The target is a tetratricopeptide repeat protein from Pseudomonadota.

Target sequence: MDLLDFEAQGLYFEQQEVAGVKELLAQASESYADGAAELPLLQAYFKAPESLNVLVALNRFYYYQHRLDEALEATMKALAVIRPMLDFPDDWRLLSLTHIETTPSGLLTQVRLYLFTLKAIGFLYMRLNQLELSQEIFEKLVALDEKNRIGAQALLDLVLHCQAEIEQDVAKRGMA

Starting binder: GLSADEVILLYMIKYKYETLKKYPELKKTSPVYVKADVEFIKDQYELSGTKSEKVKKAIQELLDLYEENTN

The predicted pose of the binder on its target:
């Protein structure tokens, strides 16, 4: 059974929000382009530090601002929020096909969200030049997603290309 | 109207589009990161679940620009 083959095309995070959070997110969207969005986003985070909508908005804002280490922190928090919704191990390295295959069908949206969040972490590690961690994450995702529904194979190929270029550069310097 | 999430997504897409349009050499000097960035933005679009034709047009324009190469 392909637990990742479902009709969810995308996801709005349809959660009840703490009072005022939706208004703060709207304020952030009005000032996003000039970078003034950080204050309302952090106010939203302070009110609701486990809101997936807030954490995703922080990830996107920090990515837009080229503040990739802060984007990574927000995304890791999002992963930590999603994990307890599932019977998944604390360490993603221990995640297996058995964990996914035993997930009740009512939680498959949360599984998809978890895997895409982990993919985003792998991407951010890649951009932060932590290629070994990035490779490890993408290899895990490819192993868990036989039909490439999450799409991690494309990013794995890019990381492996980067590693091969580094190995070639080291060999060239060693020959000099 | 666009929701706040859709507005933020649209800015991300258009910012990357304008960057690649202004600096087409980035595809040659940083090809791995340009491709990875485009993949990340596609994921954000897919996760949004948006039905907005404005956002759909913007992502398609970014993808078309990225693939616009003479090889």
């Amino acid at each position: 059974m392909d637990l990742l083959d479902f009709e969810a095309q995308g996801l709005y995070f349809e959660q009840q929000e703490v009072a005022g959070v939706k208004e703060l997110l709207a304020q952030a969207s009005e000032s996003y382009a000039d970078g003034a969005a950080e204050l309302p986003l952090l106010q939203a985070y302070f009110k609701a530090p486990e809101s997936l909508n807030v954490l995703v908005a922080l990830n996107r804002f920090y990515y837009y601002q080229h503040r990739l280490d802060e984007a990574l922190e927000a995304t890791m928090k999002a992963l930590a929020v999603i994990r307890p919704m599932l019977d998944f191990p604390d360490d993603w390295r221990l995640l297996s096909l058995t964990h996914i295959e035993t997930t009740p069908s009512g939680l498959l949206t949360q599984v998809r969200l978890y895997l895409f969040t982990l993919k985003a972490i792998g991407f951010l590690y890649m951009r932060l030049n932590q290629l070994e961690l990035s490779q490890e994450i993408f290899e895990k995702l490819v192993a868990l997603d036989e039909k490439n529904r999450i799409g991690a194979q494309a990013l794995l190929d890019l990381v492996l290309h980067c590693q091969a270029e580094i190995e070639q550069d080291v060999a060239k310097r060693g020959m000099a | 109207g666009l929701s706040a999430d859709e507005v933020i997504l649209l800015y991300m897409i258009k910012y990357k589009y304008e960057t690649l349009k202004k600096y087409p050499e980035l595809k040659k000097t940083s090809p791995v990161y340009v491709k990875a960035d485009v993949e990340f933005i596609k994921d954000q679009y897919e996760l949004s679940g948006t039905k907005s034709e404005k956002v759909k047009k913007a992502i398609q324009e970014l993808l078309d620009l990225y693939e616009e190469n003479t090889n």

All structures and binding changes here come from computational prediction rather than laboratory measurement.

## Candidate 1: Y11R/Y33F

With Y11R/Y33F, predicted binding is greatly reduced, and the starting binder remains the working design. Binder Tyr11, in helix 1, normally rests against target Tyr32 and Ala33, while binder Tyr33, in helix 3, lies against target Met126 and Arg127. Arginine swaps a ring for a flexible, charged chain, and phenylalanine removes a hydroxyl. The candidate cannot be placed reliably on the target, so the harm cannot be traced to either change.

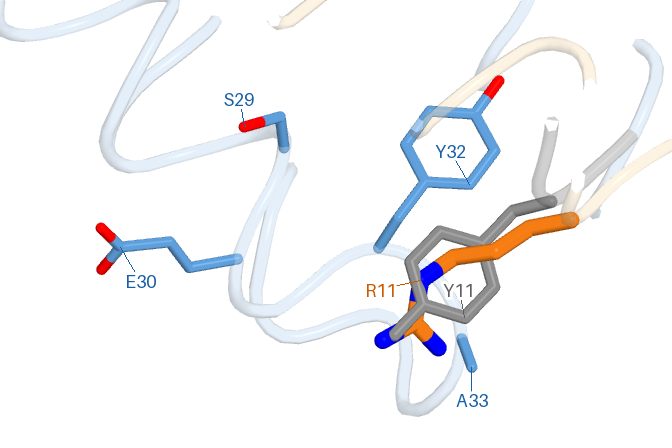
Y11R beside target Ser29, Glu30, Tyr32 and Ala33, with the old side chain gray, the new one orange and target residues blue. The close-ups each come from a single predicted structure, whose polar contacts are dashed; the discussion ignores those that don't recur across predictions.

## Candidate 2: S3F/D43N

S3F/D43N comes out behind in the prediction and is dropped. Binder loop residue Ser3 has no lasting contact, whereas Phe3 makes a backbone hydrogen bond with target Asn53. In helix 3, Asp43 forms a salt bridge with target Lys119; neutral Asn43 instead hydrogen bonds to Lys119 and the backbone of target Phe116. The binder also shifts, separating its Asp5, Met12 and Tyr15 from target Arg60, Tyr63 and His66, respectively. Losing the charge pair may matter, but Phe3 could also drive the shift.

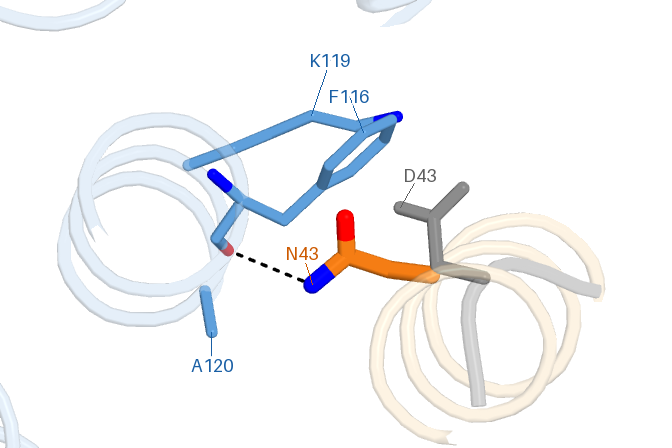
D43N with target Phe116, Lys119 and Ala120.

## Candidate 3: T19K/K54E

T19K/K54E gives a predicted gain and becomes the working design. Binder Thr19, in helix 1, makes no sustained contact, and Lys19 only grazes target His66. Position 54, in helix 4, stays off the interface despite its charge reversal. Elsewhere, binder Asp37 settles against target Tyr63. These modest differences do not clearly explain the gain or assign it to one substitution.

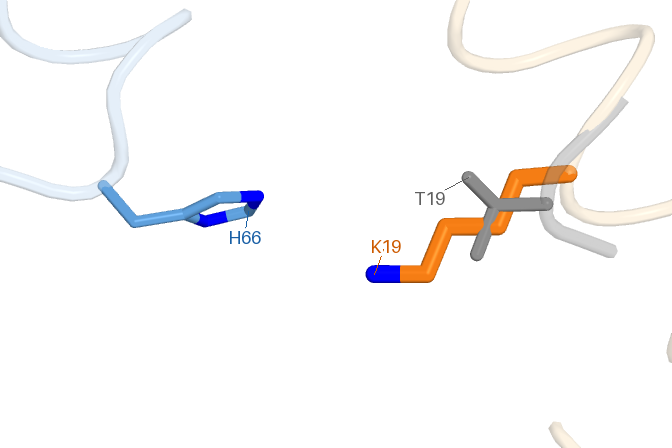
T19K near target His66.

## Candidate 4: K19H

Predicted binding is improved by K19H, which is carried forward. The binder's Lys19 had only brushed target His66, and the shorter, mostly neutral histidine has no persistent partner. That light touch therefore seems dispensable, though the contacts offer no reason for the improvement.

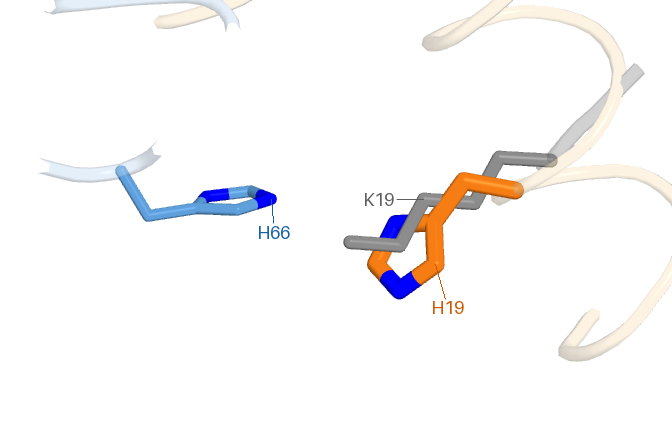
K19H near target His66.

## Candidate 5: H19K/K27F

H19K/K27F comes out ahead in the prediction and takes over as the working design. Neither binder position 19 nor position 27, in helix 2, holds a contact before or after. However, binder Val7 now meets target Tyr32, binder Ile8 reaches target Phe61, and binder Leu47 lies against target Leu11.

Restoring Lys19 leaves K27F as the only difference from candidate 3, which this design also surpasses. Phe27 therefore appears helpful, perhaps by adjusting how the binder's helices sit together.

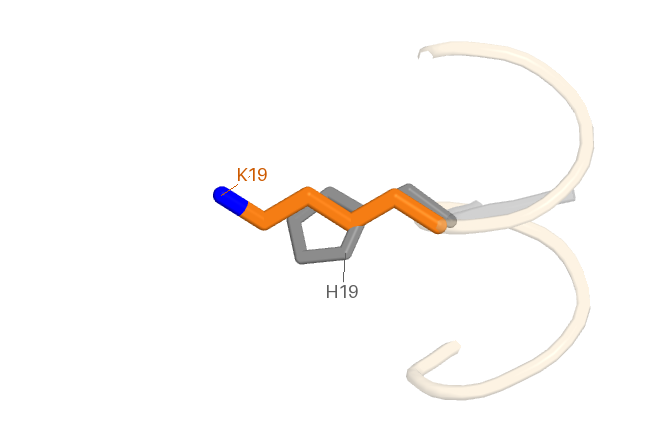
H19K, with no target residue near enough to be drawn.

## Candidate 6: I8W/Q44W

I8W/Q44W brings a large predicted loss and is set aside. Binder Ile8, in helix 1, nestles among target Tyr32, Arg60 and Phe61. From helix 3, Gln44 lies along Arg60 and hydrogen bonds with it. No dependable complex emerges with the tryptophans. Their rings may be too bulky for the space around Arg60, although either alone could be responsible.

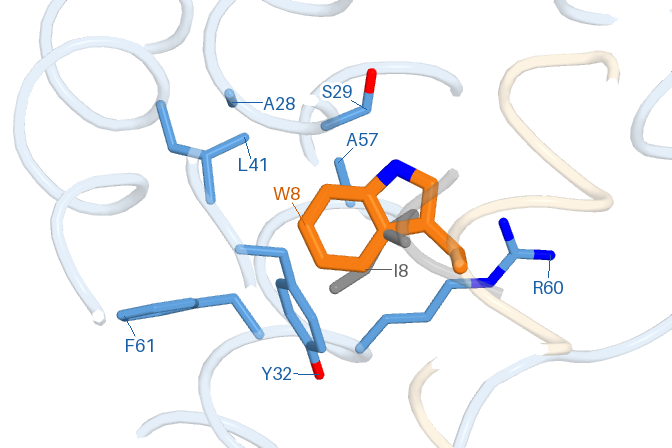
I8W among target residues including Ser29, Tyr32, Ala57, Arg60 and Phe61.

## Candidate 7: A4Q/Y11I

Predicted binding is much weaker with A4Q/Y11I, so the working design stands. In binder helix 1, Ala4 touches target Leu25 and Tyr11 covers target Tyr32 and Ala33. Glutamine puts a longer, polar chain at a small hydrophobic contact, and isoleucine lacks tyrosine's broad face. Either might disturb this helix's fit, but the binder's placement is too uncertain to tell.

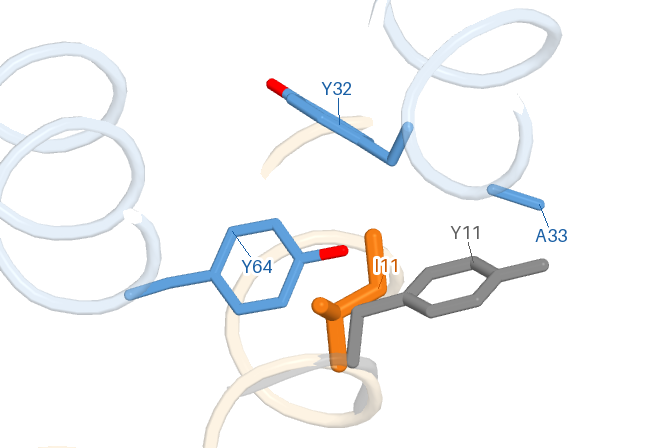
Y11I laid onto the earlier design's pose, with target Tyr32, Ala33 and Tyr64.

## Candidate 8: Q44E/E46Q

Q44E/E46Q falls far behind in the prediction and is not kept. In binder helix 3, Glu44 retains Gln44's packing and backbone hydrogen bond with target Arg60, but a salt bridge replaces the side-chain hydrogen bond. Position 46 stays marginal, skimming target Arg112 and Phe116 and now also Leu11.

Binder Glu39 loses its salt bridge to target Lys119. In helix 1, Val7 leaves target Tyr32, and Ile8 trades target Phe61 for Ser29. Whichever substitution causes this, the new charge pair does not appear to compensate.

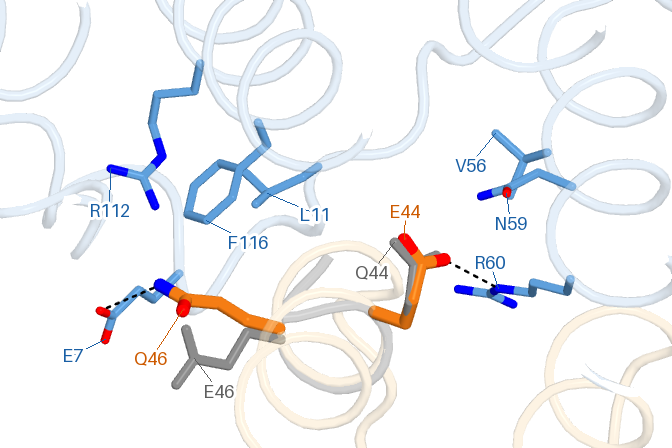
Q44E/E46Q with target residues including Leu11, Arg60, Arg112 and Phe116.

## Candidate 9: Y11V

Y11V alone produces a large predicted loss and is discarded. Binder Val11 still touches target Tyr32 but no longer reaches Ala33. Binder Val7, Ile8 and Phe40 also lose target Tyr32, Phe61 and Ala120, respectively, despite new contacts from Ile8 to target Ser29 and from Glu46 to target Arg112. Tyrosine's broad ring probably helps seat helix 1, which would also fit the results for the candidates carrying arginine or isoleucine here.

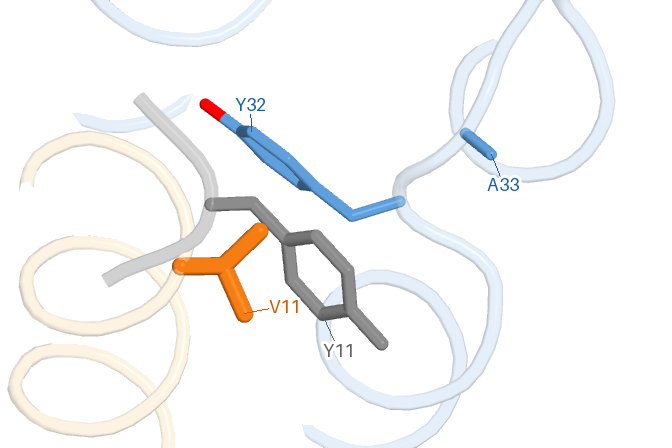
Y11V with target Tyr32 and Ala33.

## Candidate 10: I8V

Predicted binding is reduced with I8V, and the working design keeps Ile8. Valine, one carbon smaller, still contacts target Tyr32 and Arg60 but touches Ser29 in place of Phe61. Binder Ala4, Val7 and Phe40 come away from target Leu25, Tyr32 and Ala120, respectively. Together with the tryptophan candidate, this suggests a pocket closely matched to isoleucine.

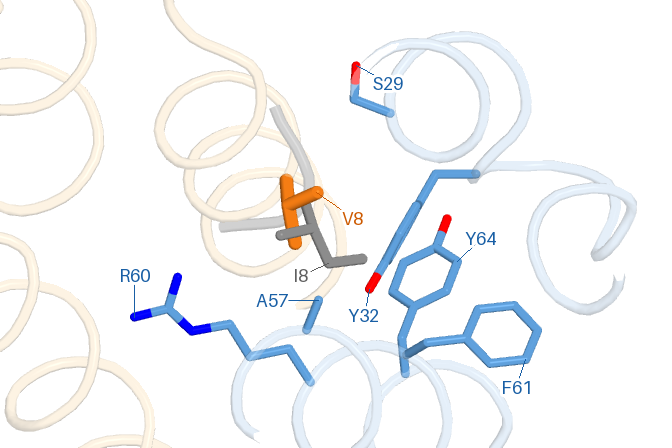
I8V among target Ser29, Tyr32, Ala57, Arg60, Phe61 and Tyr64.

## Candidate 11: M12D

M12D sharply weakens predicted binding and is left behind. Binder Met12, in helix 1, stretches against target Arg60 and Tyr63; with aspartate, the prediction finds no convincing arrangement. Although an acid might seem a natural partner for Arg60, the site probably needs methionine's flexible, nonpolar length. Burying a short carboxylate there would cost it its surrounding water.

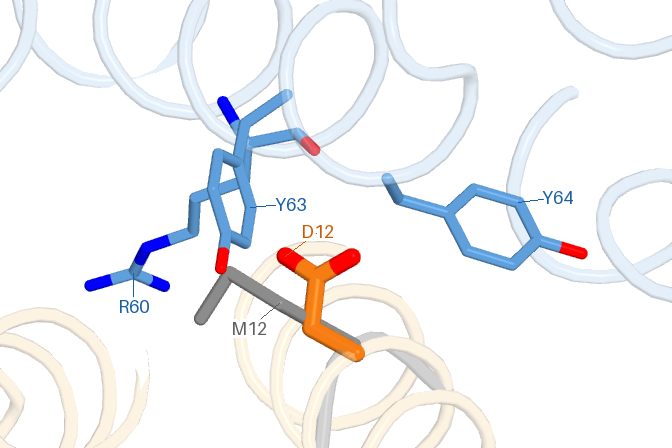
M12D laid onto the earlier design's pose, with target Arg60, Tyr63 and Tyr64.

## Candidate 12: D43W

The prediction puts D43W far behind, so Asp43 stays. This binder residue sits against target Phe116 and Lys119 and pairs with the lysine's charge. Tryptophan removes that charge and adds considerable bulk, leaving no trustworthy model of the complex. Since the asparagine candidate also loses ground, a compact acid seems to suit this spot.

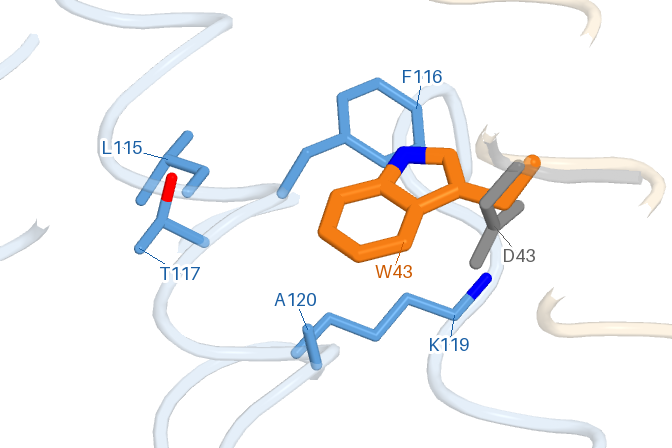
D43W laid onto the earlier design's pose, with target residues including Phe116, Lys119 and Ala120.

## Candidate 13: K35Y/F40I

For K35Y/F40I, predicted binding is greatly reduced, and neither substitution is adopted. In binder helix 3, Tyr35 leans on target Leu158 as Lys35 did. Phe40 spans target Tyr63, Ala120 and Phe123, while Ile40 misses Ala120. Binder Val32 also loses target Cys162, Val7 loses target Tyr32, and Ile8 moves from target Phe61 to Ser29. Poorer filling of the aromatic pocket is a plausible cause, though Tyr35 may contribute.

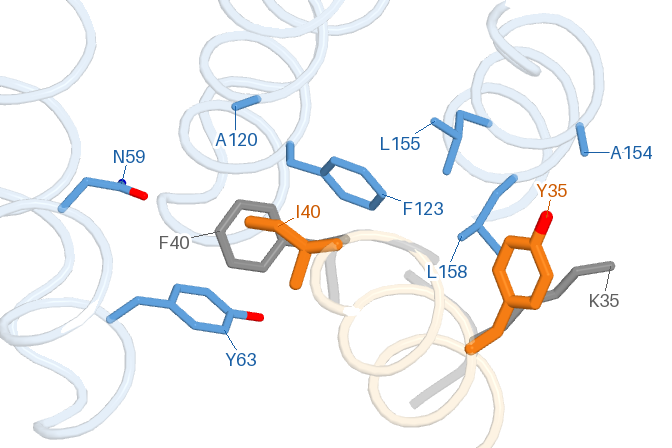
F40I and K35Y with target residues including Tyr63, Ala120, Phe123 and Leu158.

## Candidate 14: A4I

A large predicted loss follows A4I, and the working design retains alanine. Binder Ala4 presents just a methyl group to target Leu25. Isoleucine is also hydrophobic, yet it yields no well-defined complex. The likely problem is limited room where helix 1 approaches the target, consistent with the earlier glutamine candidate.

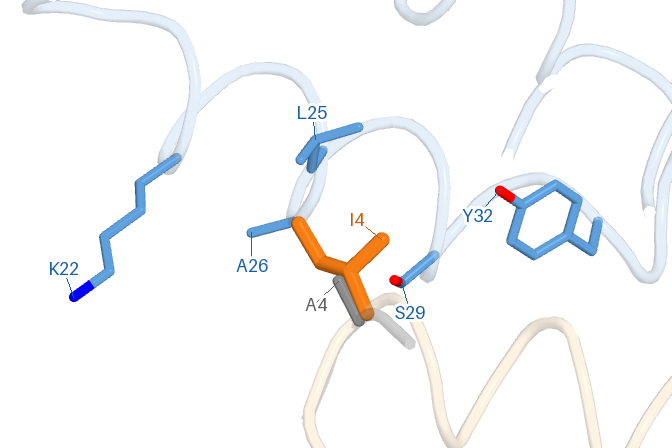
A4I laid onto the earlier design's pose, with target Lys22, Leu25, Ala26, Ser29 and Tyr32.

## Candidate 15: L9Q/E39M

L9Q/E39M makes predicted binding much weaker and is not taken forward. Binder Leu9, in helix 1, has only a glancing contact with target Arg60. Glu39, in helix 3, forms a salt bridge with target Lys119 and rests on Leu155. Methionine cannot supply that charge, and glutamine might disturb the binder's own packing. With the candidate's position on the target unresolved, both explanations remain open.

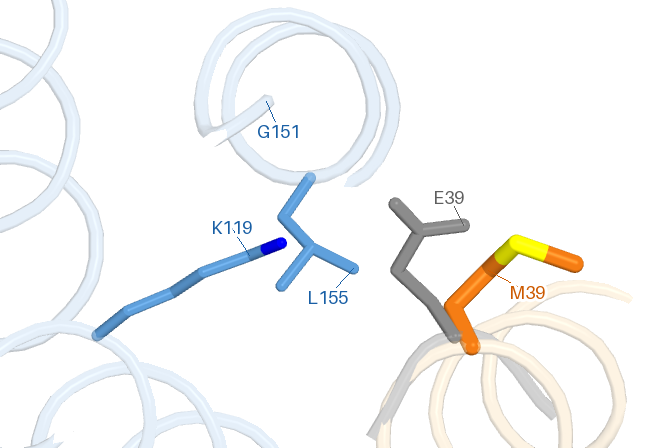
E39M laid onto the earlier design's pose, with target Lys119, Gly151 and Leu155.

## Candidate 16: D5A/I41E

D5A/I41E trails by a wide margin in the prediction, leaving the working design in place. Binder Asp5, in helix 1, holds target Arg60 through a salt bridge and a backbone hydrogen bond; Ala5 instead touches target Phe13. In helix 3, Glu41 gives up Ile41's contact with target Tyr63 and forms its own salt bridge to Arg60.

Binder Val7, Ile8 and Met12 lose target Tyr32, Phe61 and Tyr63, respectively, while Ile8 gains target Ser29 and Glu46 gains a backbone hydrogen bond with target Arg112. Relocating the acid apparently fails to preserve the surrounding packing, though the substitutions' effects cannot be separated.

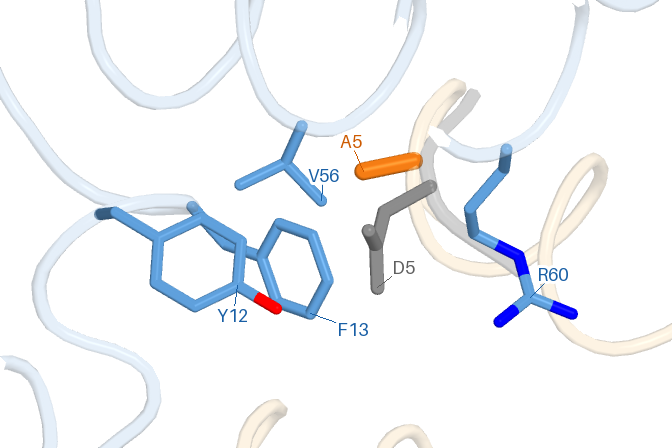
D5A with target Tyr12, Phe13, Val56 and Arg60.

## Candidate 17: M12Y/F40Y

M12Y/F40Y shows a large predicted loss and is not retained. Binder Met12 and Phe40 both adjoin target Tyr63, with Met12 also against Arg60 and Phe40 against Ala120 and Phe123. The double tyrosine variant has no credible docked structure. A rigid ring may fit poorly in methionine's place, or the added hydroxyl at position 40 may crowd a largely nonpolar pocket.

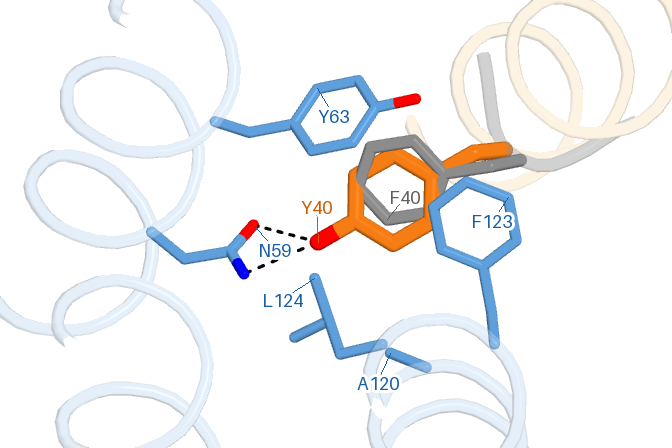
F40Y with target Asn59, Tyr63, Ala120, Phe123 and Leu124.

## The final design

Candidate 5 is the best overall, differing from the start by T19K/K27F/K54E. Its predicted binding is much stronger and its interface is confidently modelled, although none of these substitutions holds a steady contact with the target.

Final sequence: GLSADEVILLYMIKYKYEKLKKYPELFKTSPVYVKADVEFIKDQYELSGTKSEEVKKAIQELLDLYEENTN

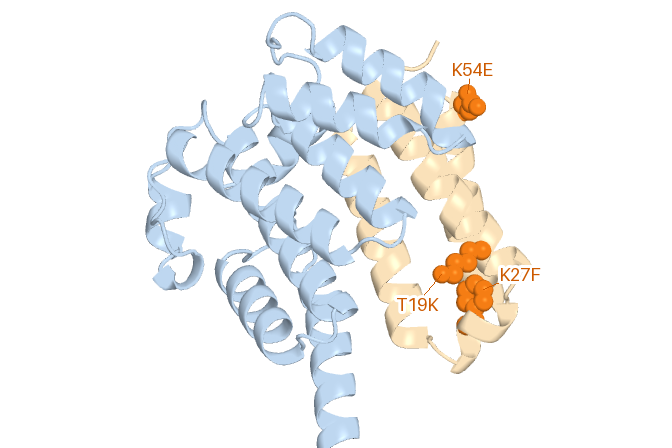
The whole final complex, with the target pale blue, the binder pale orange and side chains that differ from the start as orange spheres.

## What the target wants

The predictions favor an interface carried by binder helices 1 and 3. Helix 1 does best with small Ala4 against target Leu25, Ile8 reaching target Phe61, aromatic Tyr11 across target Tyr32 and Ala33, and flexible, nonpolar Met12 beside target Arg60 and Tyr63. Single substitutions support each of these preferences.

In helix 3, the predictions favor acidic Asp43 at target Lys119. Paired substitutions give less direct support for Glu39 at the same lysine, Phe40 among target Tyr63, Ala120 and Phe123, Ile41 beside Tyr63, and neutral Gln44 working with helix 1's Asp5 at target Arg60. Binder Asp37, which bonds to target Tyr63 and Arg127, is part of the modelled interface but remains untested.

The predictions argue against adding bulk at close contacts, shrinking the hydrophobic anchors, or giving up established packing for a new salt bridge to Arg60. They favor keeping this face intact and exploring positions off the interface, where the predicted gains arise.